Client: My target is a DUF6894 domain-containing protein from Bradyrhizobium erythrophlei: MQKFFFDMKDGVPLRDSVGLEFKTNADAIAHCKVLAQHFRDESLRDDQDLEISVVNALGREIHRQFVHRE

My starting antibody Fv, numbered sequentially along each chain, is: VH: EVKLVESGGGLVQPGGSLKLSCAASGISISTYGMSWVRQTPEKRLEWVAYINYNGKRIYYPDTVKGRFTISRDNAKNSLYLQMSSLRSEDTAMYYCARLLNGGVIYPGMDVWGAGTTVTVSS VL: DIQMTQSPSSLSASLGGKVTITCKASQDINNFLAWYQHKPGKGPRLLIQYGSNLMPDIPSRFTGSGSGRDYSFSISNLEPEDIAIYYCLQWRRSPTFGGGTQLEIK

Predicted structure:
Amino acid sequence: MQKFFFDMKDGVPLRDSVGLEFKTNADAIAHCKVLAQHFRDESLRDDQDLEISVVNALGREIHRQFVHRE
Amino acid sequence: EVKLVESGGGLVQPGGSLKLSCAASGISISTYGMSWVRQTPEKRLEWVAYINYNGKRIYYPDTVKGRFTISRDNAKNSLYLQMSSLRSEDTAMYYCARLLNGGVIYPGMDVWGAGTTVTVSS
Amino acid sequence: DIQMTQSPSSLSASLGGKVTITCKASQDINNFLAWYQHKPGKGPRLLIQYGSNLMPDIPSRFTGSGSGRDYSFSISNLEPEDIAIYYCLQWRRSPTFGGGTQLEIK
């Protein structure tokens, strides 16, 4: 299991201080897509420029995606 | 280290108004979404307001929409709830809460105050 | 709104035992669910986020599981400090809590 962080950007960087554990980079990236879909559907957090970055335990960004641009 | 302290609760008549405050210390709240949550006398928890980090996105459930107004003052590190047209069903312990991760990714509320009591009674 | 049906409303168990609390959502919430502990005189304490992700400093005897509409929360090796009301919260849509479960330890 490895820890991954899901940083957000909404004009300003919003760091994930907690993280989630996954076995592989691919699992963490799949979770990022689940989060993006959640925020597209969830009415309380309809930020048009919202972006999610997947960061590994070494601080390396392994994936980045916009929530509302696909 | 992050501490939230609610104030402004009290006894008020139906139809009355009350303003709750929440003071944060130990960290700036300027990058966090914030919520008010209440616990009724029946021990039910109910979300009553949300405001994002810069105040541009605000949401209420239908039970309080039009009667409650959430606001924030990031320079004072503070959150507010203006309540008006109060009803007996608004009687509750009111908590302010900080959302995780800038208020977006894990909207579990990780830091809560100890609450302030609002009683709406004749 | 998504209704959360939490069961049981109360339960009693022995020290060192195990209890399980369930929440059922009125629609699929895809693990967008948190578990809280609430003791009188204090604010609620977040134990588990995203269905099964344990918060820092929460003992591993607290566990969460489930998918879709059906979620479970368990406490093993019960201790006296576990006496509290436990709540689920869905955050797939506008947040709603389960009705709560009062835990007693005899």
């Amino acid at each position: 299991m490895q820890k991954f962080f899901f940083d957000m950007k909404d004009g300003v960087p919003l760091r994930d201080s907690v993280g989630l554990e996954f076995k592989t980079n691919a699992d963490a990236i799949a979770h990022c897509k689940v989060l993006a879909q959640h925020f597209r559907d969830e009415s309380l957090r309809d930020d048009q420029d919202l972006e999610i970055s997947v960061v590994n335990a070494l601080g390396r960004e392994i994936h980045r995606q916009f929530v509302h641009r696909e | 280290e992050v501490k939230l302290v609610e104030s402004g609760g009290g006894l008020v008549q139906p139809g009355g108004s009350l303003k709750l405050s929440c003071a944060a210390s130990g960290i700036s709240i300027s990058t966090y979404g914030m919520s008010w949550v209440r616990q009724t006398p029946e021990k039910r928890l109910e979300w009553v307001a949300y405001i994002n980090y810069n105040g541009k996105r605000i949401y209420y459930p239908d039970t309080v929409k039009g009667r409650f107004t959430i606001s924030r003052d990031n320079a004072k590190n503070s959150l507010y709830l203006q309540m008006s047209s109060l009803r007996s069903e608004d009687t509750a312990m009111y908590y302010c809460a900080r959302l995780l991760n800038g208020g977006v990714i894990y909207p579990g509320m990780d830091v809560w105050g100890a609450g302030t009591t609002v009683t709406v009674s004749s | 709104d998504i209704q959360m049906t939490q069961s049981p409303s109360s339960l009693s168990a022995s020290l060192g035992g195990k209890v399980t609390i369930t929440c059922k959502a009125s629609q699929d919430i895809n693990n967008f669910l948190a578990w809280y502990q609430h003791k009188p005189g204090k604010g609620p304490r977040l134990l588990i986020q995203y269905g099964s992700n344990l918060m820092p400093d929460i003992p591993s005897r607290f566990t969460g599981s489930g998918s879709g509409r059906d979620y479970s929360f368990s406490i093993s090796n019960l201790e006296p400090e576990d006496i509290a009301i436990y709540y689920c919260l869905q955050w797939r849509r506008s947040p709603t809590f389960g009705g709560g479960t009062q835990l007693e330890i005899k």

How does it sit?

Consultant: Every structure and binding outcome here is a computer prediction, not a measurement. In heavy-chain CDR3, Val104 and Ile105 cover a hydrophobic patch of target Phe6, Met8, Leu35 and Phe39, while heavy-chain Tyr53 and Leu100 meet a target loop. Light-chain Phe32, Tyr50 and Arg92 line a target helix.

Client: What happens with light-chain Tyr50His and Arg93Tyr?

Consultant: Predicted affinity falls. Originally, Tyr50 in CDR2 rests against and hydrogen-bonds to target His31, while Arg93 in CDR3 bonds to target Asp41's backbone. Either bond might suffer, but the variant has no reliable pose to inspect.

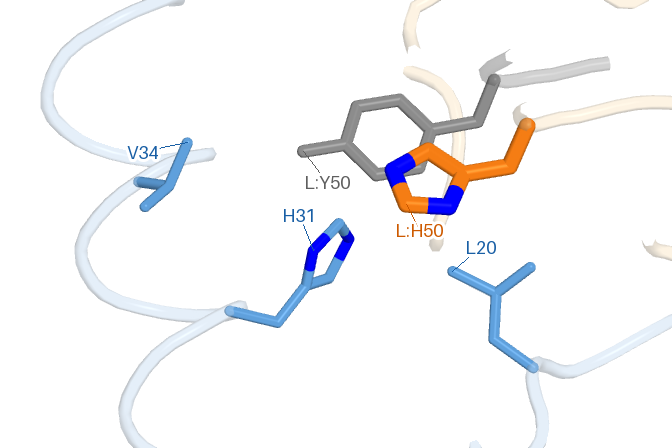
Light-chain Tyr50His with target Leu20, His31 and Val34; old side chains are gray, new ones orange and target residues blue. Dashes in these pictures mark polar contacts in a single prediction; only those that persist from model to model count as bonds in the text.

Client: And heavy-chain Tyr53Phe and Ile105Val with light-chain Tyr50Asp?

Consultant: Predicted affinity falls again, so the start remains the working design. Tyr53, in CDR2, hydrogen-bonds to target Asp10's backbone, and phenylalanine lacks its hydroxyl. Valine offers the hydrophobic patch less surface, and aspartate removes a ring. With the pose uncertain, these are only possible causes.

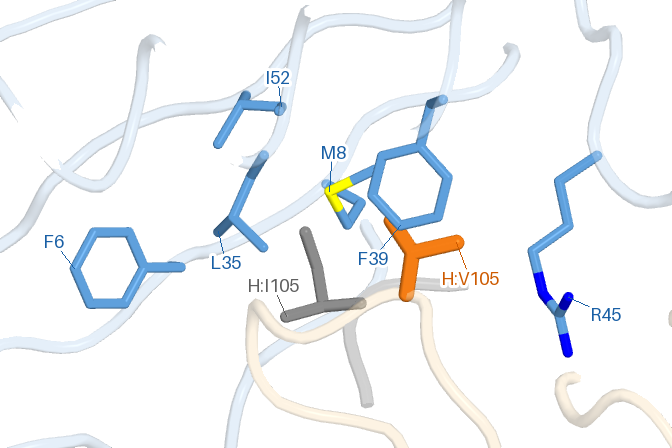
Heavy-chain Ile105Val, overlaid on the earlier pose, with target Phe6, Met8, Leu35, Phe39, Arg45 and Ile52.

Client: What about heavy-chain Tyr59Glu and Ile105His with light-chain Asn53Lys?

Consultant: Predicted affinity rises sharply, making this the working design. The binder shifts. His105 trades isoleucine's contacts for target Phe39 and Glu42, hydrogen-bonding to the glutamate's side chain and backbone. A polar ring plausibly suits that mixed surface. Lys53 keeps target Leu20, reaches Phe22 and bonds to Glu21's backbone; lysine offers both a greasy stem and a hydrogen-bonding tip.

Glu59 gives up tyrosine's contacts with target Ser43 and Leu44. Light-chain Tyr50 loses its hydrogen bond but gains target Leu35, and light-chain Gln49 and Met55 meet target Leu20 and Val18, respectively. No single swap can take the credit.

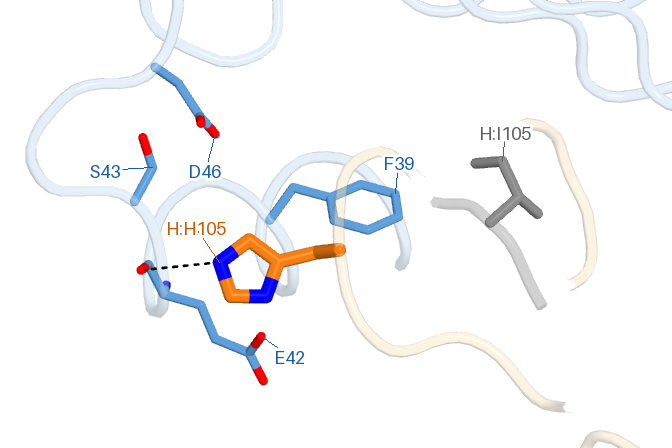
Heavy-chain Ile105His, with the old binder overlaid on the new pose, beside target Phe39, Glu42, Ser43 and Asp46.

Client: From there, heavy-chain Tyr32Ala and Tyr53Ser?

Consultant: There is a steep fall in predicted affinity, and no dependable pose. In the working design, Tyr53 bonds to target Asp10's backbone and side chain and lies against Val12 and Leu14. Serine is probably too short for that. Tyr32, in CDR1, only grazes target Ser17.

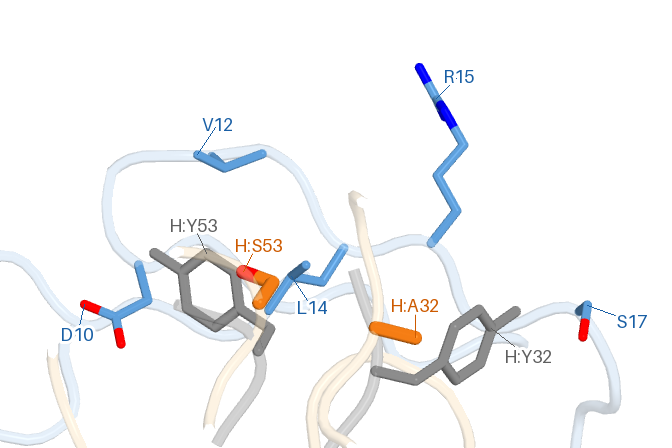
Heavy-chain Tyr53Ser and Tyr32Ala with target Asp10, Val12, Leu14, Arg15 and Ser17.

Client: Heavy-chain Tyr32Asp and Tyr106Lys, plus light-chain Tyr50Asn?

Consultant: Predicted affinity falls a long way. Tyr50 spans target Leu20, His31 and Leu35, which a small polar asparagine is unlikely to match. Tyr106 merely brushes target Glu42, though it might support its own loop. The variant's placement is unresolved.

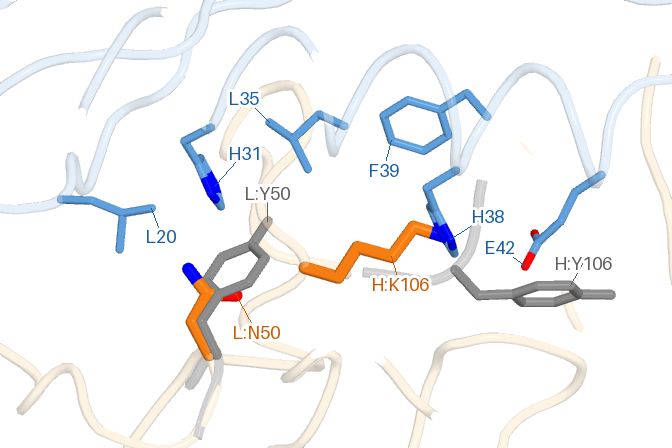
Heavy-chain Tyr106Lys and light-chain Tyr50Asn, overlaid on the earlier pose, with target Leu20, His31, Leu35, His38, Phe39 and Glu42.

Client: How do heavy-chain Tyr32Leu and Arg57Lys fare with light-chain Gln49Trp?

Consultant: They bring a large fall in predicted affinity. Arg57, in CDR2, only skims target Glu42, Leu44 and Arg45. Framework Gln49 sits against target Leu20, where tryptophan may be too bulky, although there is no trustworthy pose to confirm it.

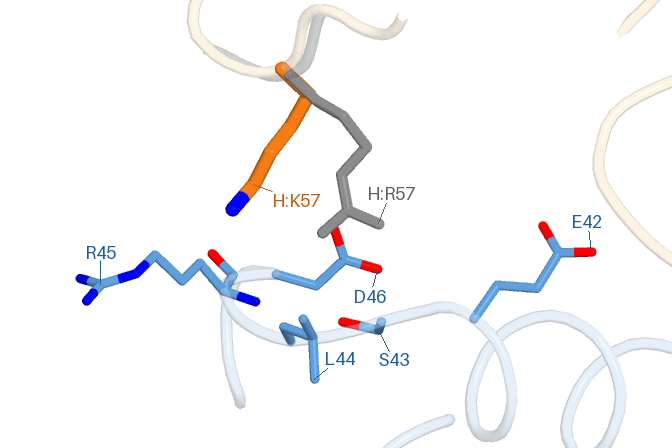
Heavy-chain Arg57Lys, overlaid on the earlier pose, with target Glu42, Ser43, Leu44, Arg45 and Asp46.

Client: Heavy-chain Thr31Asn and Leu99Gly with light-chain Arg93Lys?

Consultant: Predicted affinity rises, and all three join the working design. Asn31, in CDR1, settles against target Leu14, which threonine only grazed. Position 99 has no stable target contact either way, and Lys93 stays marginal near target Glu42. The closer fit at Leu14 may help, but its effect isn't isolated.

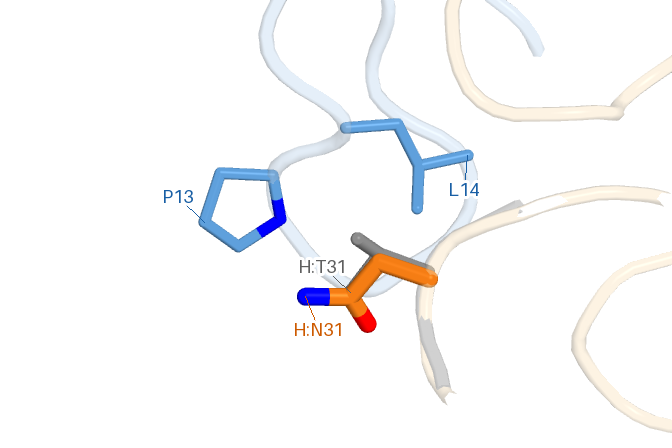
Heavy-chain Thr31Asn with target Pro13 and Leu14.

Client: What of heavy-chain Tyr32Met, Glu59Arg and Asp110Gly?

Consultant: Predicted affinity falls sharply. These positions have little or no contact before or after. Elsewhere, heavy-chain His105 leaves target Phe39 and light-chain Arg92 loses its salt bridge to target Glu42, suggesting an indirect effect.

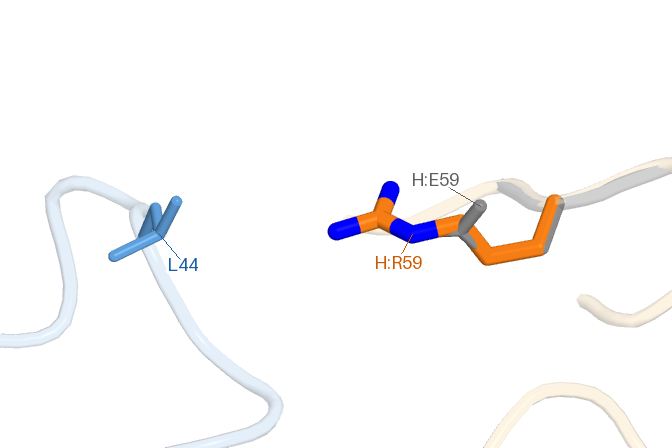
Heavy-chain Glu59Arg with target Leu44.

Client: Heavy-chain Tyr53Val, Leu100Ile and Gly102Val?

Consultant: The fall in predicted affinity is large. Val53 keeps none of tyrosine's contacts, and Ile100, branching nearer the backbone, loosens leucine's hold on target Val18. Val102 gains packing against target Leu14, but heavy-chain Asn31 loses it, and heavy-chain His105 parts from target Phe39.

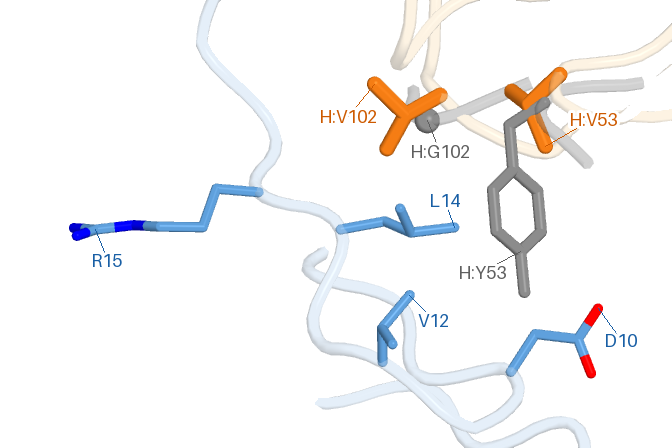
Heavy-chain Tyr53Val and Gly102Val with target Asp10, Val12, Leu14 and Arg15.

Client: And heavy-chain Lys56Tyr and Val104Ile with light-chain Pro56Met?

Consultant: Predicted affinity falls steeply. Ile104 keeps target Met8 but exchanges Leu50 for Leu14, perhaps because it fits valine's space poorly. Met56 loses proline's packing against target Val18, and Tyr56 drops a faint contact with target Asp46.

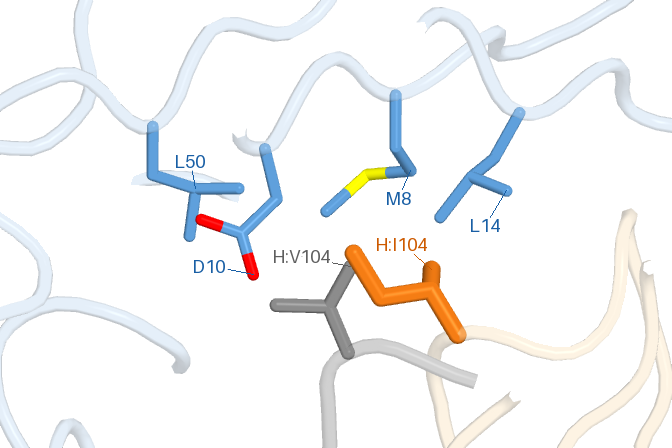
Heavy-chain Val104Ile with target Met8, Asp10, Leu14 and Leu50.

Client: Suppose heavy-chain CDR3 takes Asn101Tyr, Gly102Met and Val104Met?

Consultant: Predicted affinity falls heavily. Met102 adds packing against target Leu14 and Arg15, and light-chain Lys93 against target Glu42. However, Tyr101 only skims target Leu20 and His31, and Met104 loses target Leu50. Three larger side chains may distort the loop's fit despite the added contacts.

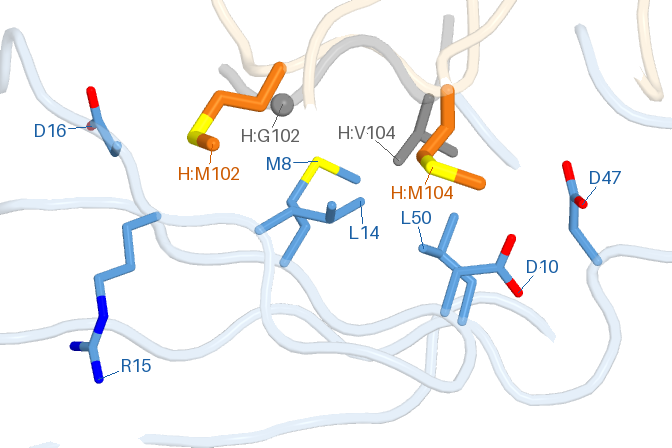
Heavy-chain Val104Met and Gly102Met with target Met8, Asp10, Leu14, Arg15, Asp16, Asp47 and Leu50.

Client: Heavy-chain Asn101Pro and Asp110Ile with light-chain Tyr50Asp?

Consultant: Again predicted affinity falls far, with no clear pose. Asn101 and Asp110 touch the target only lightly, but proline could reshape their loop. Aspartate at 50 would put a charge beside two target leucines, probably a poor replacement for the ring.

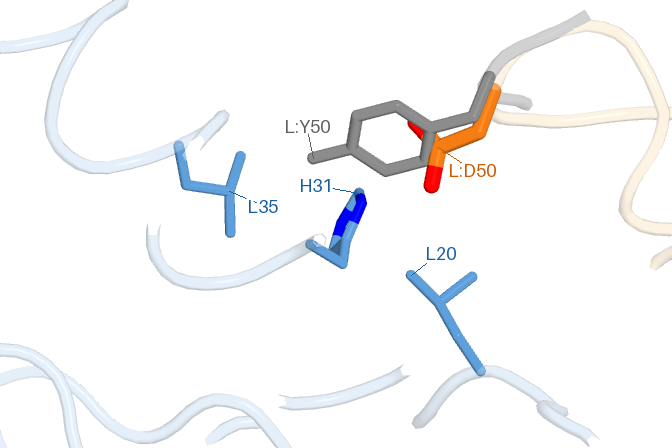
Light-chain Tyr50Asp, overlaid on the earlier pose, with target Leu20, His31 and Leu35.

Client: How about heavy-chain Asp110Gln and light-chain Arg92Thr?

Consultant: Predicted affinity falls. Arg92, in CDR3, forms salt bridges with target Asp41 and Glu42; short, neutral threonine makes neither. Position 110 grazes target Val18 either way, so the lost bridges seem the likelier cause.

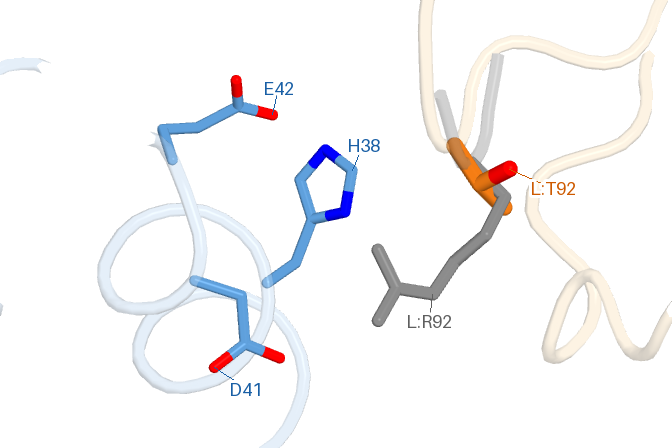
Light-chain Arg92Thr with target His38, Asp41 and Glu42.

Client: Heavy-chain Tyr32Lys and Pro107Ser?

Consultant: Predicted affinity rises, and this variant becomes the working design. The contacts don't explain why: Lys32 only brushes target Arg15 and Ser17, position 107 in CDR3 makes no lasting contact before or after, and heavy-chain Val104 loses target Met8.

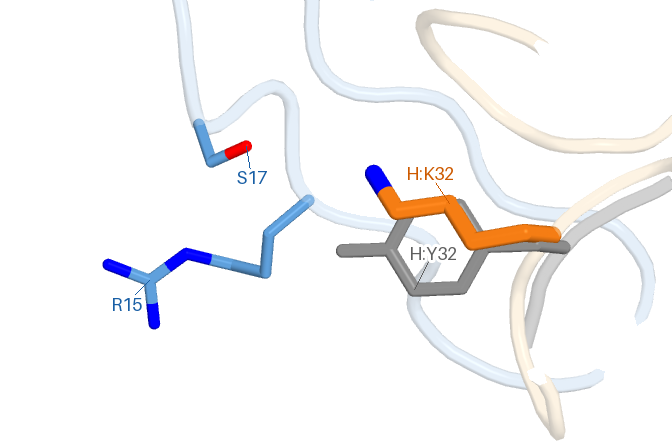
Heavy-chain Tyr32Lys with target Arg15 and Ser17.

Client: Heavy-chain Leu100Phe with light-chain Asn30Leu?

Consultant: A sharp fall in predicted affinity follows. Phe100 scarcely meets target Val18, suggesting that leucine's shape fits better, and Leu30, in CDR1, loses a faint contact with target Val34. Heavy-chain Val104 regains target Met8, but heavy-chain Asn101 loses target Asp16.

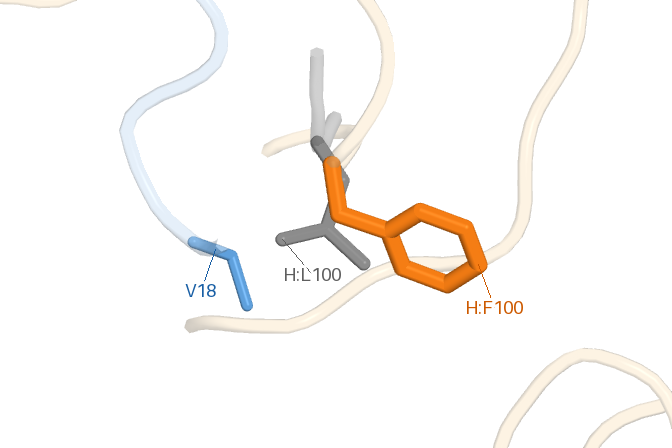
Heavy-chain Leu100Phe with target Val18.

Client: Which design comes out best?

Consultant: The working design, with heavy-chain Thr31Asn, Tyr32Lys, Tyr59Glu, Leu99Gly, Ile105His and Pro107Ser, plus light-chain Asn53Lys and Arg93Lys. Its predicted affinity is far above the start's, and its interface is modelled with confidence. Its sequence is: VH: EVKLVESGGGLVQPGGSLKLSCAASGISISNKGMSWVRQTPEKRLEWVAYINYNGKRIEYPDTVKGRFTISRDNAKNSLYLQMSSLRSEDTAMYYCARGLNGGVHYSGMDVWGAGTTVTVSS VL: DIQMTQSPSSLSASLGGKVTITCKASQDINNFLAWYQHKPGKGPRLLIQYGSKLMPDIPSRFTGSGSGRDYSFSISNLEPEDIAIYYCLQWRKSPTFGGGTQLEIK

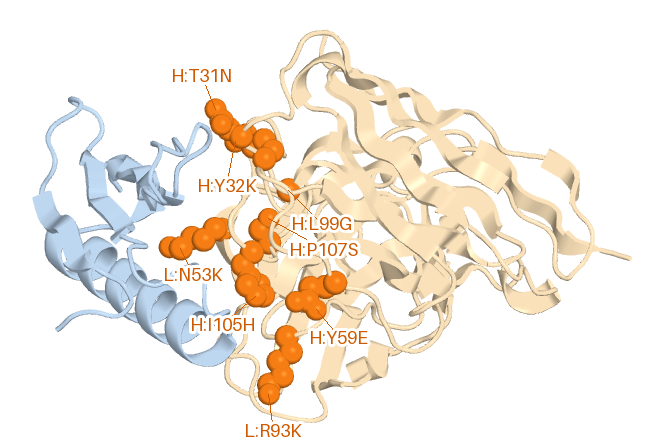
The final complex, target pale blue and binder pale orange, with side chains that differ from the start as orange spheres.

Client: So what does this target want?

Consultant: On the heavy chain, the predictions favor tyrosine at 53, bonding to target Asp10 and covering Val12 and Leu14, with Asn31 also against that leucine. They favor leucine at 100 against target Val18, compact valine at 104 by target Phe39 and Leu50, and histidine's polar ring at 105 by target Phe39 and Glu42.

On the light chain, they favor tyrosine at 50 across target Leu20, His31 and Leu35, a long lysine at 53 along the target's Leu20 to Phe22 strand, and positively charged arginine at 92 facing target Asp41 and Glu42.

They argue against replacing those two tyrosines, neutralizing that arginine, or adding bulk at heavy-chain 100, 102 and 104. Since every variant combines swaps, each preference remains an inference.